# A nanobody against an SCP2 domain-containing protein

The target is an SCP2 domain-containing protein from Actinomycetes: MRESFTAVLERNRTLAGEFATEPYEAAWAAEARWFVRTLERTGTGTRMRVTTQVSPDGLHWCDLDAEREVAGDLASWESSGFGGWLRLKGTVEGGPDAGAEAAAKVMIYLALKS

The starting nanobody, numbered sequentially along its chain: QVQLQESGGGLVQPGGSLRLSCAASGLIESTLVMSWYRQAPGKERELVATTFRSDTSKQYADSVKGRFTISRDNAKNTVSLQMNSLKPEDTAVYYCNLWRFRGDELDEYWGQGTQVTVSS

Modelled complex:
Amino acid sequence: MRESFTAVLERNRTLAGEFATEPYEAAWAAEARWFVRTLERTGTGTRMRVTTQVSPDGLHWCDLDAEREVAGDLASWESSGFGGWLRLKGTVEGGPDAGAEAAAKVMIYLALKS
Amino acid sequence: QVQLQESGGGLVQPGGSLRLSCAASGLIESTLVMSWYRQAPGKERELVATTFRSDTSKQYADSVKGRFTISRDNAKNTVSLQMNSLKPEDTAVYYCNLWRFRGDELDEYWGQGTQVTVSS
Repeated sequence: MRESFTAVLERNRTLAGEFATEPYEAAWAAEARWFVRTLERTGTGTRMRVTTQVSPDGLHWCDLDAEREVAGDLASWESSGFGGWLRLKGTVEGGPDAGAEAAAKVMIYLALKS
Repeated sequence: QVQLQESGGGLVQPGGSLRLSCAASGLIESTLVMSWYRQAPGKERELVATTFRSDTSKQYADSVKGRFTISRDNAKNTVSLQMNSLKPEDTAVYYCNLWRFRGDELDEYWGQGTQVTVSS
């Protein structure tokens, strides 16, 4: 019997500079699918890039995948080959001509299945 | 309420082509993320392709890039997967997958699957 659960890791959170999502214990799951909704973007050329990270204890982290750009108002991808805890670690940066304030307001979902 | 029906699977020789189709019924909203997954015998299910509301927002597994094309017809609530240059390792049951947003909530739907067999 497959179990399924979708967690909201970040709700209406404004991200700027370096960030990490709340750690989520996913040891029971074999599949994970991320959804990132970008509700607002501030600053010219604002880009978000993320790496999925795994942890045995929720405190010490390794990269699971290569960094990817989160483009558009909705992005989604899968993670596999994980165990223990999951999070996204990333950055929000402005373009070459941007002023001081690049930011993105997001919802981040993690859909898990056993 | 939402139901997905795949079609277009079958037996094909290596190098051949197939076009899969998936029709979604019972939907009124068009805020949908549609994907194709596949599962070969004894293997884990894998994501093959995803399309979003914009035709320019498409993603593919590395193993199918350049060979498969996902497309959608929002008026008919259908998603298709054009599979070219098929290889034996593409043999699998292909599943249509759909996520929709209801406010801040996500709902997921699956089809029953259609068999694709690539064999000489």

All structures and binding effects described here are computed, and none has been measured.

## CDR3 at positions 103 and 106

The first mutant, L106->F, is predicted to be strongly deleterious relative to the starting design, our first incumbent. Binder L106 packs against target F35 and Y109, whereas the mutant has no reliable docked pose. Phenylalanine is also hydrophobic, so its larger, rigid ring may be the problem.

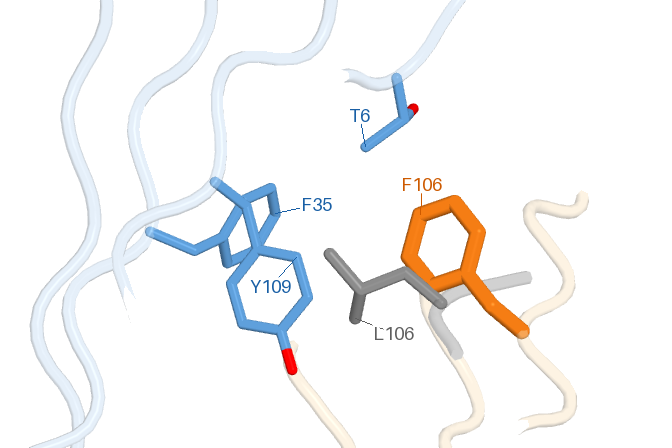
L106->F overlaid on the earlier pose near target T6, F35 and Y109, with the old side chain gray, the new one orange and target residues blue. Here and below, any dashes link polar atoms that lie close in one sampled model; a bond that most other predictions lack is treated as absent in the text.

For L106->S, the prediction is strongly deleterious too, again without a dependable pose. A small, polar serine would leave the target's F35 and Y109 poorly covered. The site seems to need both leucine's shape and its nonpolar surface.

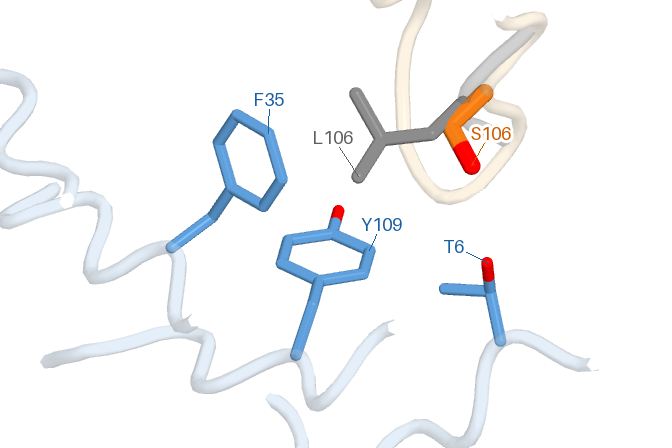
L106->S overlaid on the earlier pose near target T6, F35 and Y109.

G103->L/L106->F is predicted to be highly deleterious. Binder G103 hydrogen-bonds to target R37 through its backbone, but the mutant cannot be placed with confidence. Since L106->F is damaging alone, this says little about position 103.

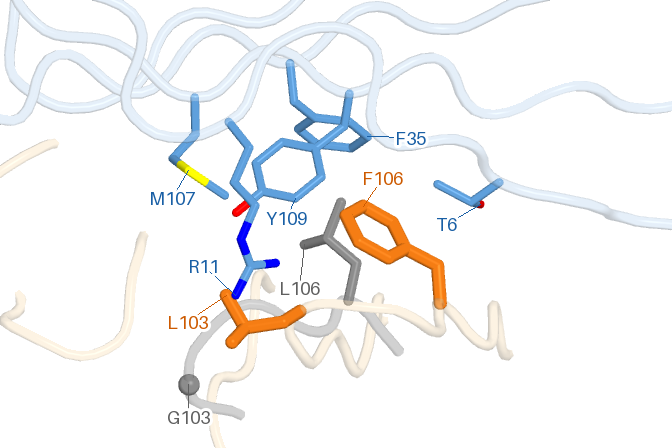
G103->L/L106->F with target T6, R11, F35, M107 and Y109.

## CDR2, CDR1 and the rest of CDR3

A strongly deleterious effect is predicted for F52->V. The binder's F52 lies against target L74, A75 and S76, and with valine the docking becomes uncertain. A short side chain that branches close to the backbone probably cannot reach across that stretch of strand.

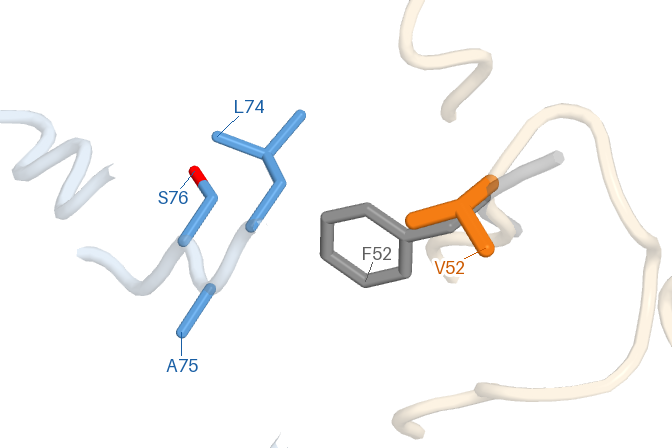
F52->V overlaid on the earlier pose beside target L74, A75 and S76.

S35->H/G103->T is predicted to be severely deleterious. In the incumbent, binder S35 hydrogen-bonds to target R33, and the G103 backbone to target R37. The mutant yields no trustworthy pose. Histidine might crowd the arginine, or threonine might restrict the loop, and the pair cannot tell us which.

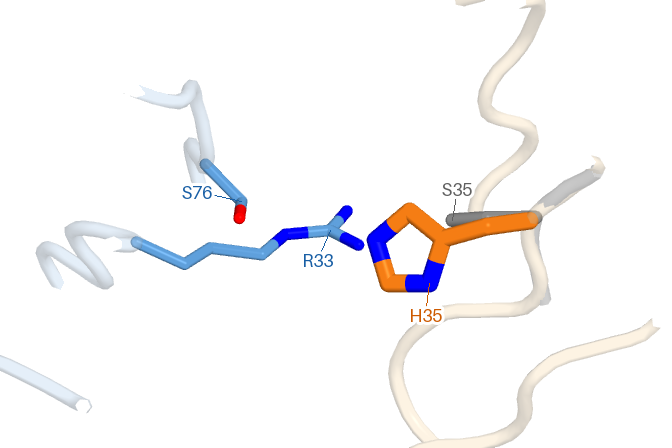
S35->H overlaid on the earlier pose near target R33 and S76.

The mutant N97->S/D104->E is predicted to be strongly deleterious. Binder N97 only grazes target R33, and serine makes no lasting contact. At 104, glutamate keeps aspartate's salt bridge to target R11, packing on M107 and backbone hydrogen bond to Y109, but trades the R37 salt bridge for a hydrogen bond to N12. Either substitution could be responsible.

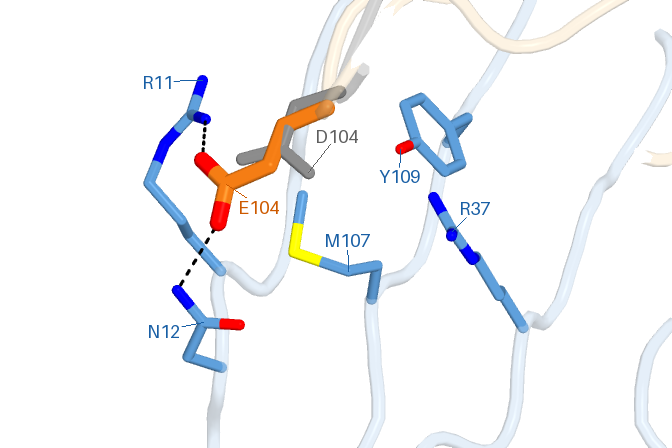
D104->E with target R11, N12, R37, M107 and Y109.

With W99->I, the predicted effect is highly deleterious. Binder W99 rests on target F35 and A111, while the isoleucine mutant finds no convincing pose. Hydrophobicity alone appears insufficient here, perhaps because only a broad ring spans both residues.

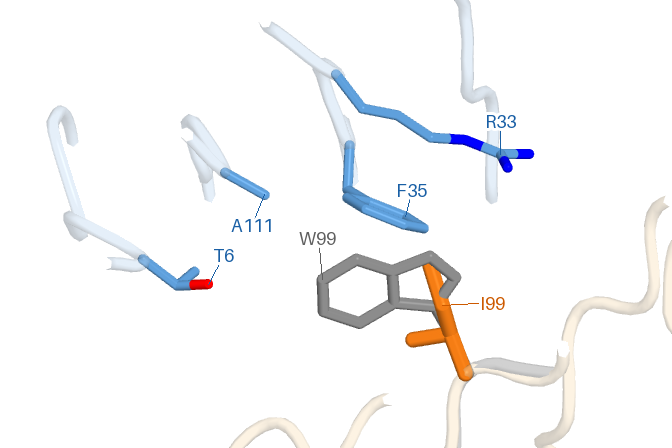
W99->I overlaid on the earlier pose near target T6, R33, F35 and A111.

F52->L/F101->L is predicted to be neutral, so the incumbent stays. Binder L52 only brushes target L74, A75 and S76, where phenylalanine packed. L101 keeps the packing on target R37 but gives up L74 and Y109. Elsewhere, binder L32 replaces V33 against target L74, and binder S35 and Y37 lose their hydrogen bonds to target R33. These contacts do not readily explain the tolerance, but neither ring is indispensable in this combination.

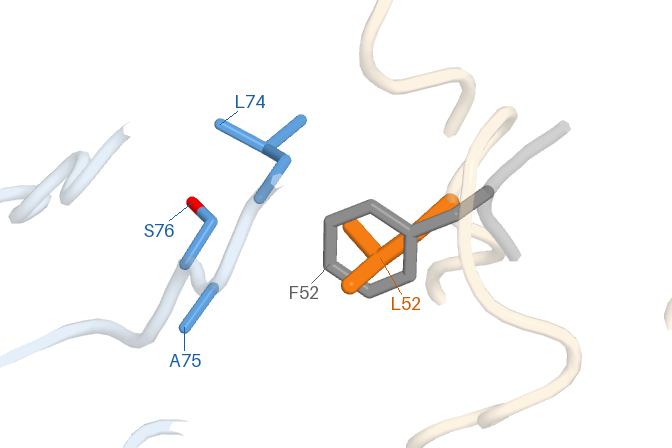
F52->L beside target L74, A75 and S76.

T50->A/F101->L comes out as strongly deleterious in the prediction, with no well-defined pose. Alanine cannot make binder T50's hydrogen bond to target R33, and leucine has less surface than F101 to offer target R37, L74 and Y109. The previous mutant tolerated L101, which casts suspicion on position 50 without isolating it.

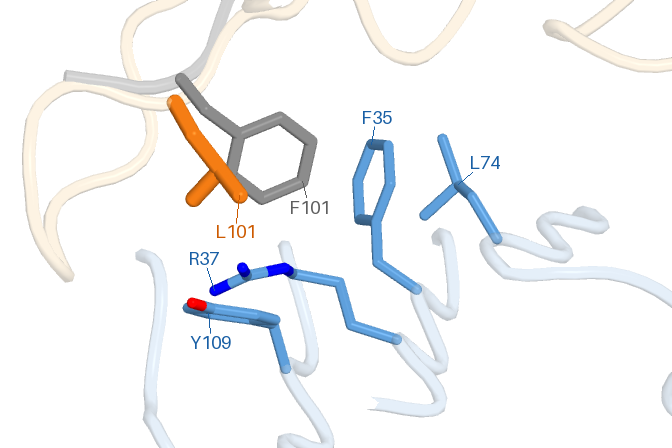
F101->L with target F35, R37, L74 and Y109.

E108->D is predicted to be severely deleterious. Binder E108 forms a salt bridge with target K113, and the mutant's placement is unreliable. Aspartate has the same charge but is one methylene shorter, suggesting that reach matters.

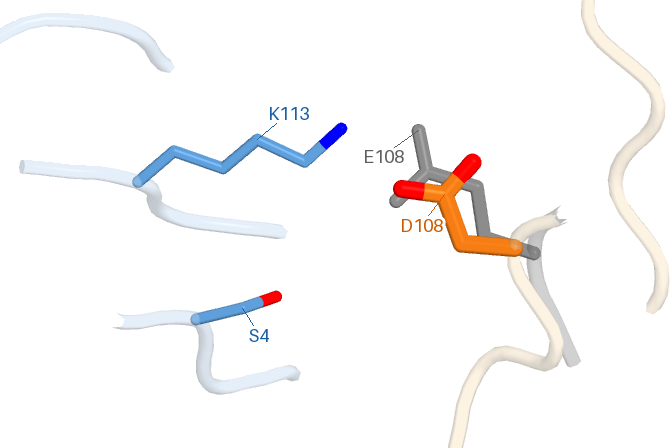
E108->D overlaid on the earlier pose near target S4 and K113.

## CDR2 along the target strand

The prediction for T50->H/F52->E is strongly deleterious. Binder H50 gives up threonine's hydrogen bond to target R33, instead bonding to the S76 backbone and packing on W77. E52 also bonds to that backbone and retains packing on A75, but loses L74. Binder W99 gains contact with target R33, while binder S35 loses its bond to that arginine and binder R45 its salt bridge to target E31. The new contacts apparently fail to repay the losses.

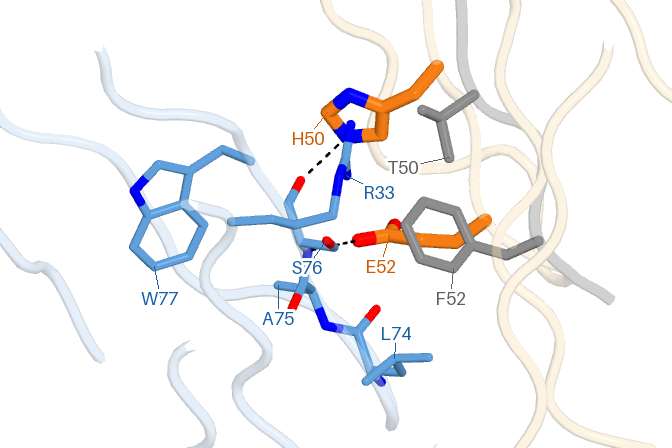
T50->H/F52->E with target R33, L74, A75, S76 and W77.

On its own, T50->S is predicted to be highly deleterious, leaving no credible pose. Serine retains a hydroxyl that could bond to target R33, as threonine does. The missing methyl group may be needed to orient that hydroxyl or to fill space beside it.

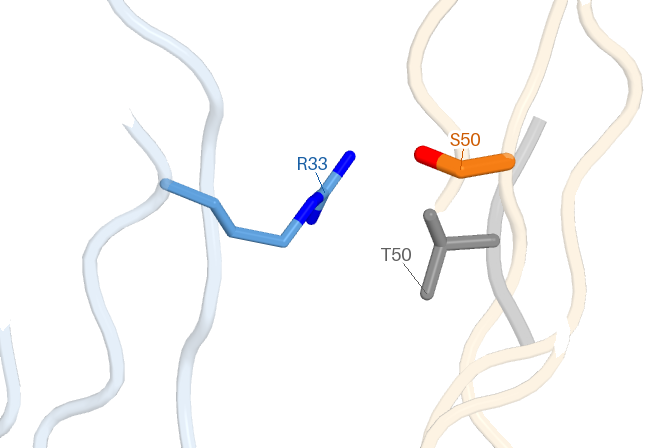
T50->S beside target R33.

R53->S is predicted to be beneficial, and this mutant becomes the incumbent. Neither side chain at binder position 53 touches the target consistently, so contacts do not explain the gain. Removing a positive charge may ease the approach to an arginine-rich surface.

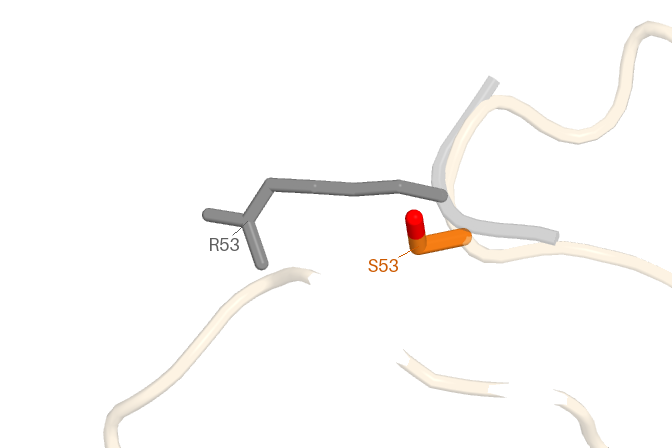
R53->S, with no target residue close enough to be drawn.

## The loops around target F35 and L74

Against the new incumbent, W99->D/L106->F is predicted to be strongly deleterious. Binder W99 and L106 both pack on target F35, also covering A111 and Y109 respectively, and the mutant has no reliable pose. A carboxylate should suit this nonpolar patch poorly, but L106->F was already damaging, so the blame cannot be divided.

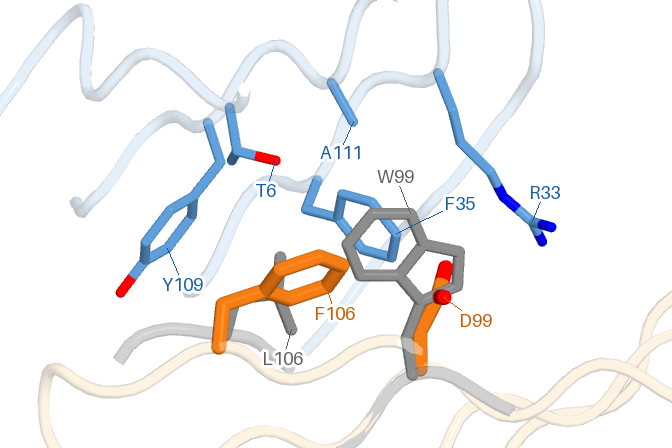
W99->D/L106->F overlaid on the earlier pose near target T6, R33, F35, Y109 and A111.

A beneficial effect is predicted for L32->Y/S54->T, which is carried forward alongside R53->S. Neither original binder residue holds a steady contact with the target. Now T54 packs on target L74, and Y32 touches it lightly. Better coverage of that leucine is a plausible reason, though neither substitution is tested alone.

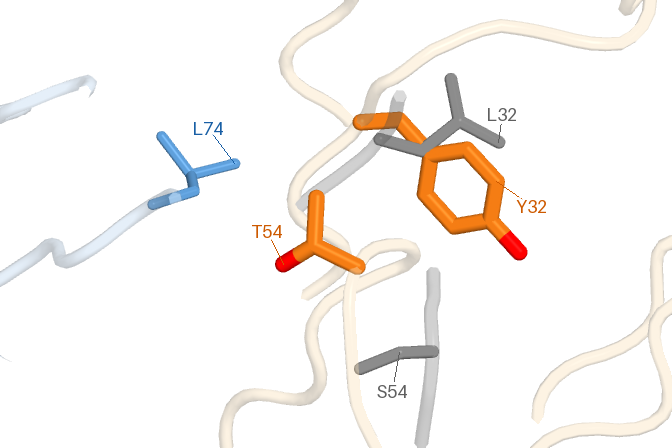
L32->Y/S54->T near target L74, with the old binder overlaid on the new pose.

## Positions 103, 104 and 52

D104->E alone is predicted to be neutral and is not kept. Both binder residues form a salt bridge with target R11, pack on M107 and bond to Y109 through the backbone, and glutamate adds a hydrogen bond to N12. This incumbent already lacks the salt bridge to target R37. The earlier penalty for N97->S/D104->E could therefore reflect either losing that bridge or changing N97.

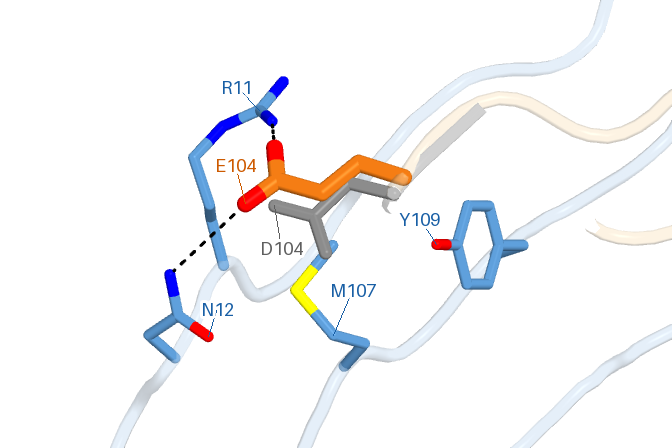
D104->E with target R11, N12, M107 and Y109.

For G103->Y, the predicted effect is severely deleterious, and the pose becomes uncertain. Binder G103 reaches target R37 through its backbone, so a side chain might look harmless. However, glycine permits backbone angles that other residues resist, and the loop may depend on them.

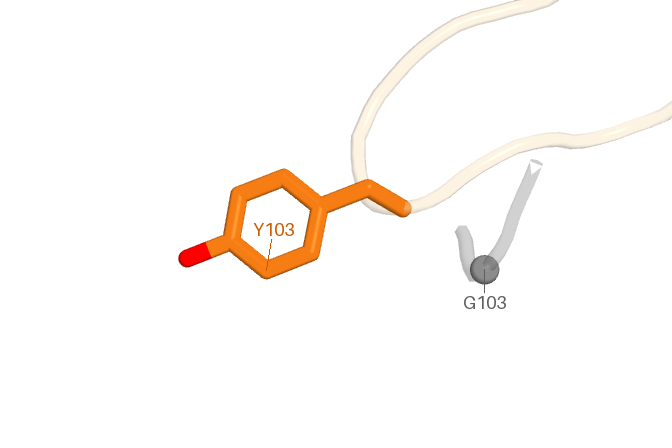
G103->Y overlaid on the earlier pose, with no target residue close enough to be drawn.

F52->Y/D104->E is predicted to be strongly deleterious. With no dependable pose, neither binder F52's packing on target L74, A75 and S76 nor D104's contacts with R11, M107 and Y109 can be traced in the mutant. Because D104->E alone was neutral in this incumbent, tyrosine is the likely cause, its hydroxyl perhaps crowding the strand.

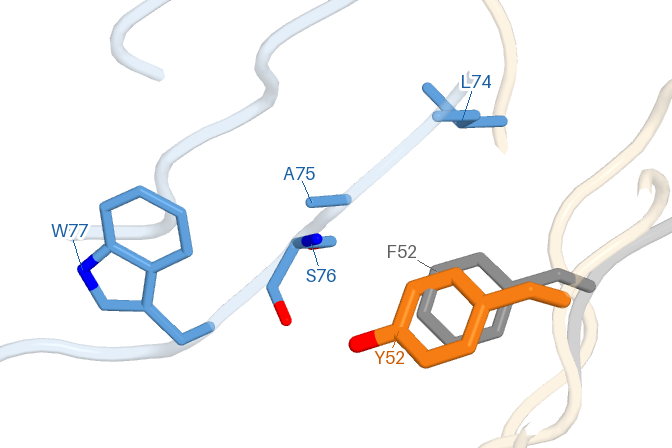
F52->Y overlaid on the earlier pose beside target L74, A75, S76 and W77.

## What the target wants from a binder

The best design carries L32->Y/R53->S/S54->T and is predicted to be far better than the start, with a confidently modelled interface: QVQLQESGGGLVQPGGSLRLSCAASGLIESTYVMSWYRQAPGKERELVATTFSTDTSKQYADSVKGRFTISRDNAKNTVSLQMNSLKPEDTAVYYCNLWRFRGDELDEYWGQGTQVTVSS

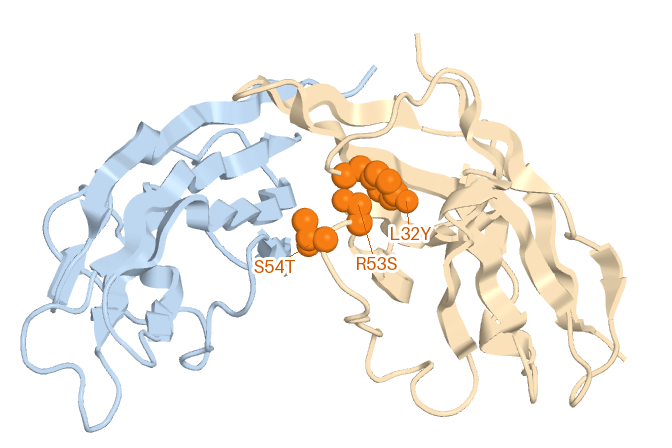
The final complex, with the target pale blue, the binder pale orange and side chains that differ from the start as orange spheres.

The predictions favor closely fitted hydrophobic side chains over target F35, Y109 and A111, especially tryptophan at binder position 99 and leucine at 106. Binder F101 and F52 extend this packing to target L74 and its strand, although leucines at both positions together are tolerated. At the periphery, the favored residues are serine rather than arginine at 53, and Y32 paired with T54 beside target L74.

Among polar contacts, the predictions favor threonine at binder position 50, which joins binder S35 and Y37 around target R33. They also favor glycine at 103, either acidic residue at 104 for target R11 in the final background, and glutamate at 108 for target K113.

The substitutions to avoid include several that look conservative: T50->S, E108->D, L106->F and probably F52->Y. Shrinking the binder's packing residues with F52->V, W99->I or L106->S is also disfavored, as is a bulky side chain at 103.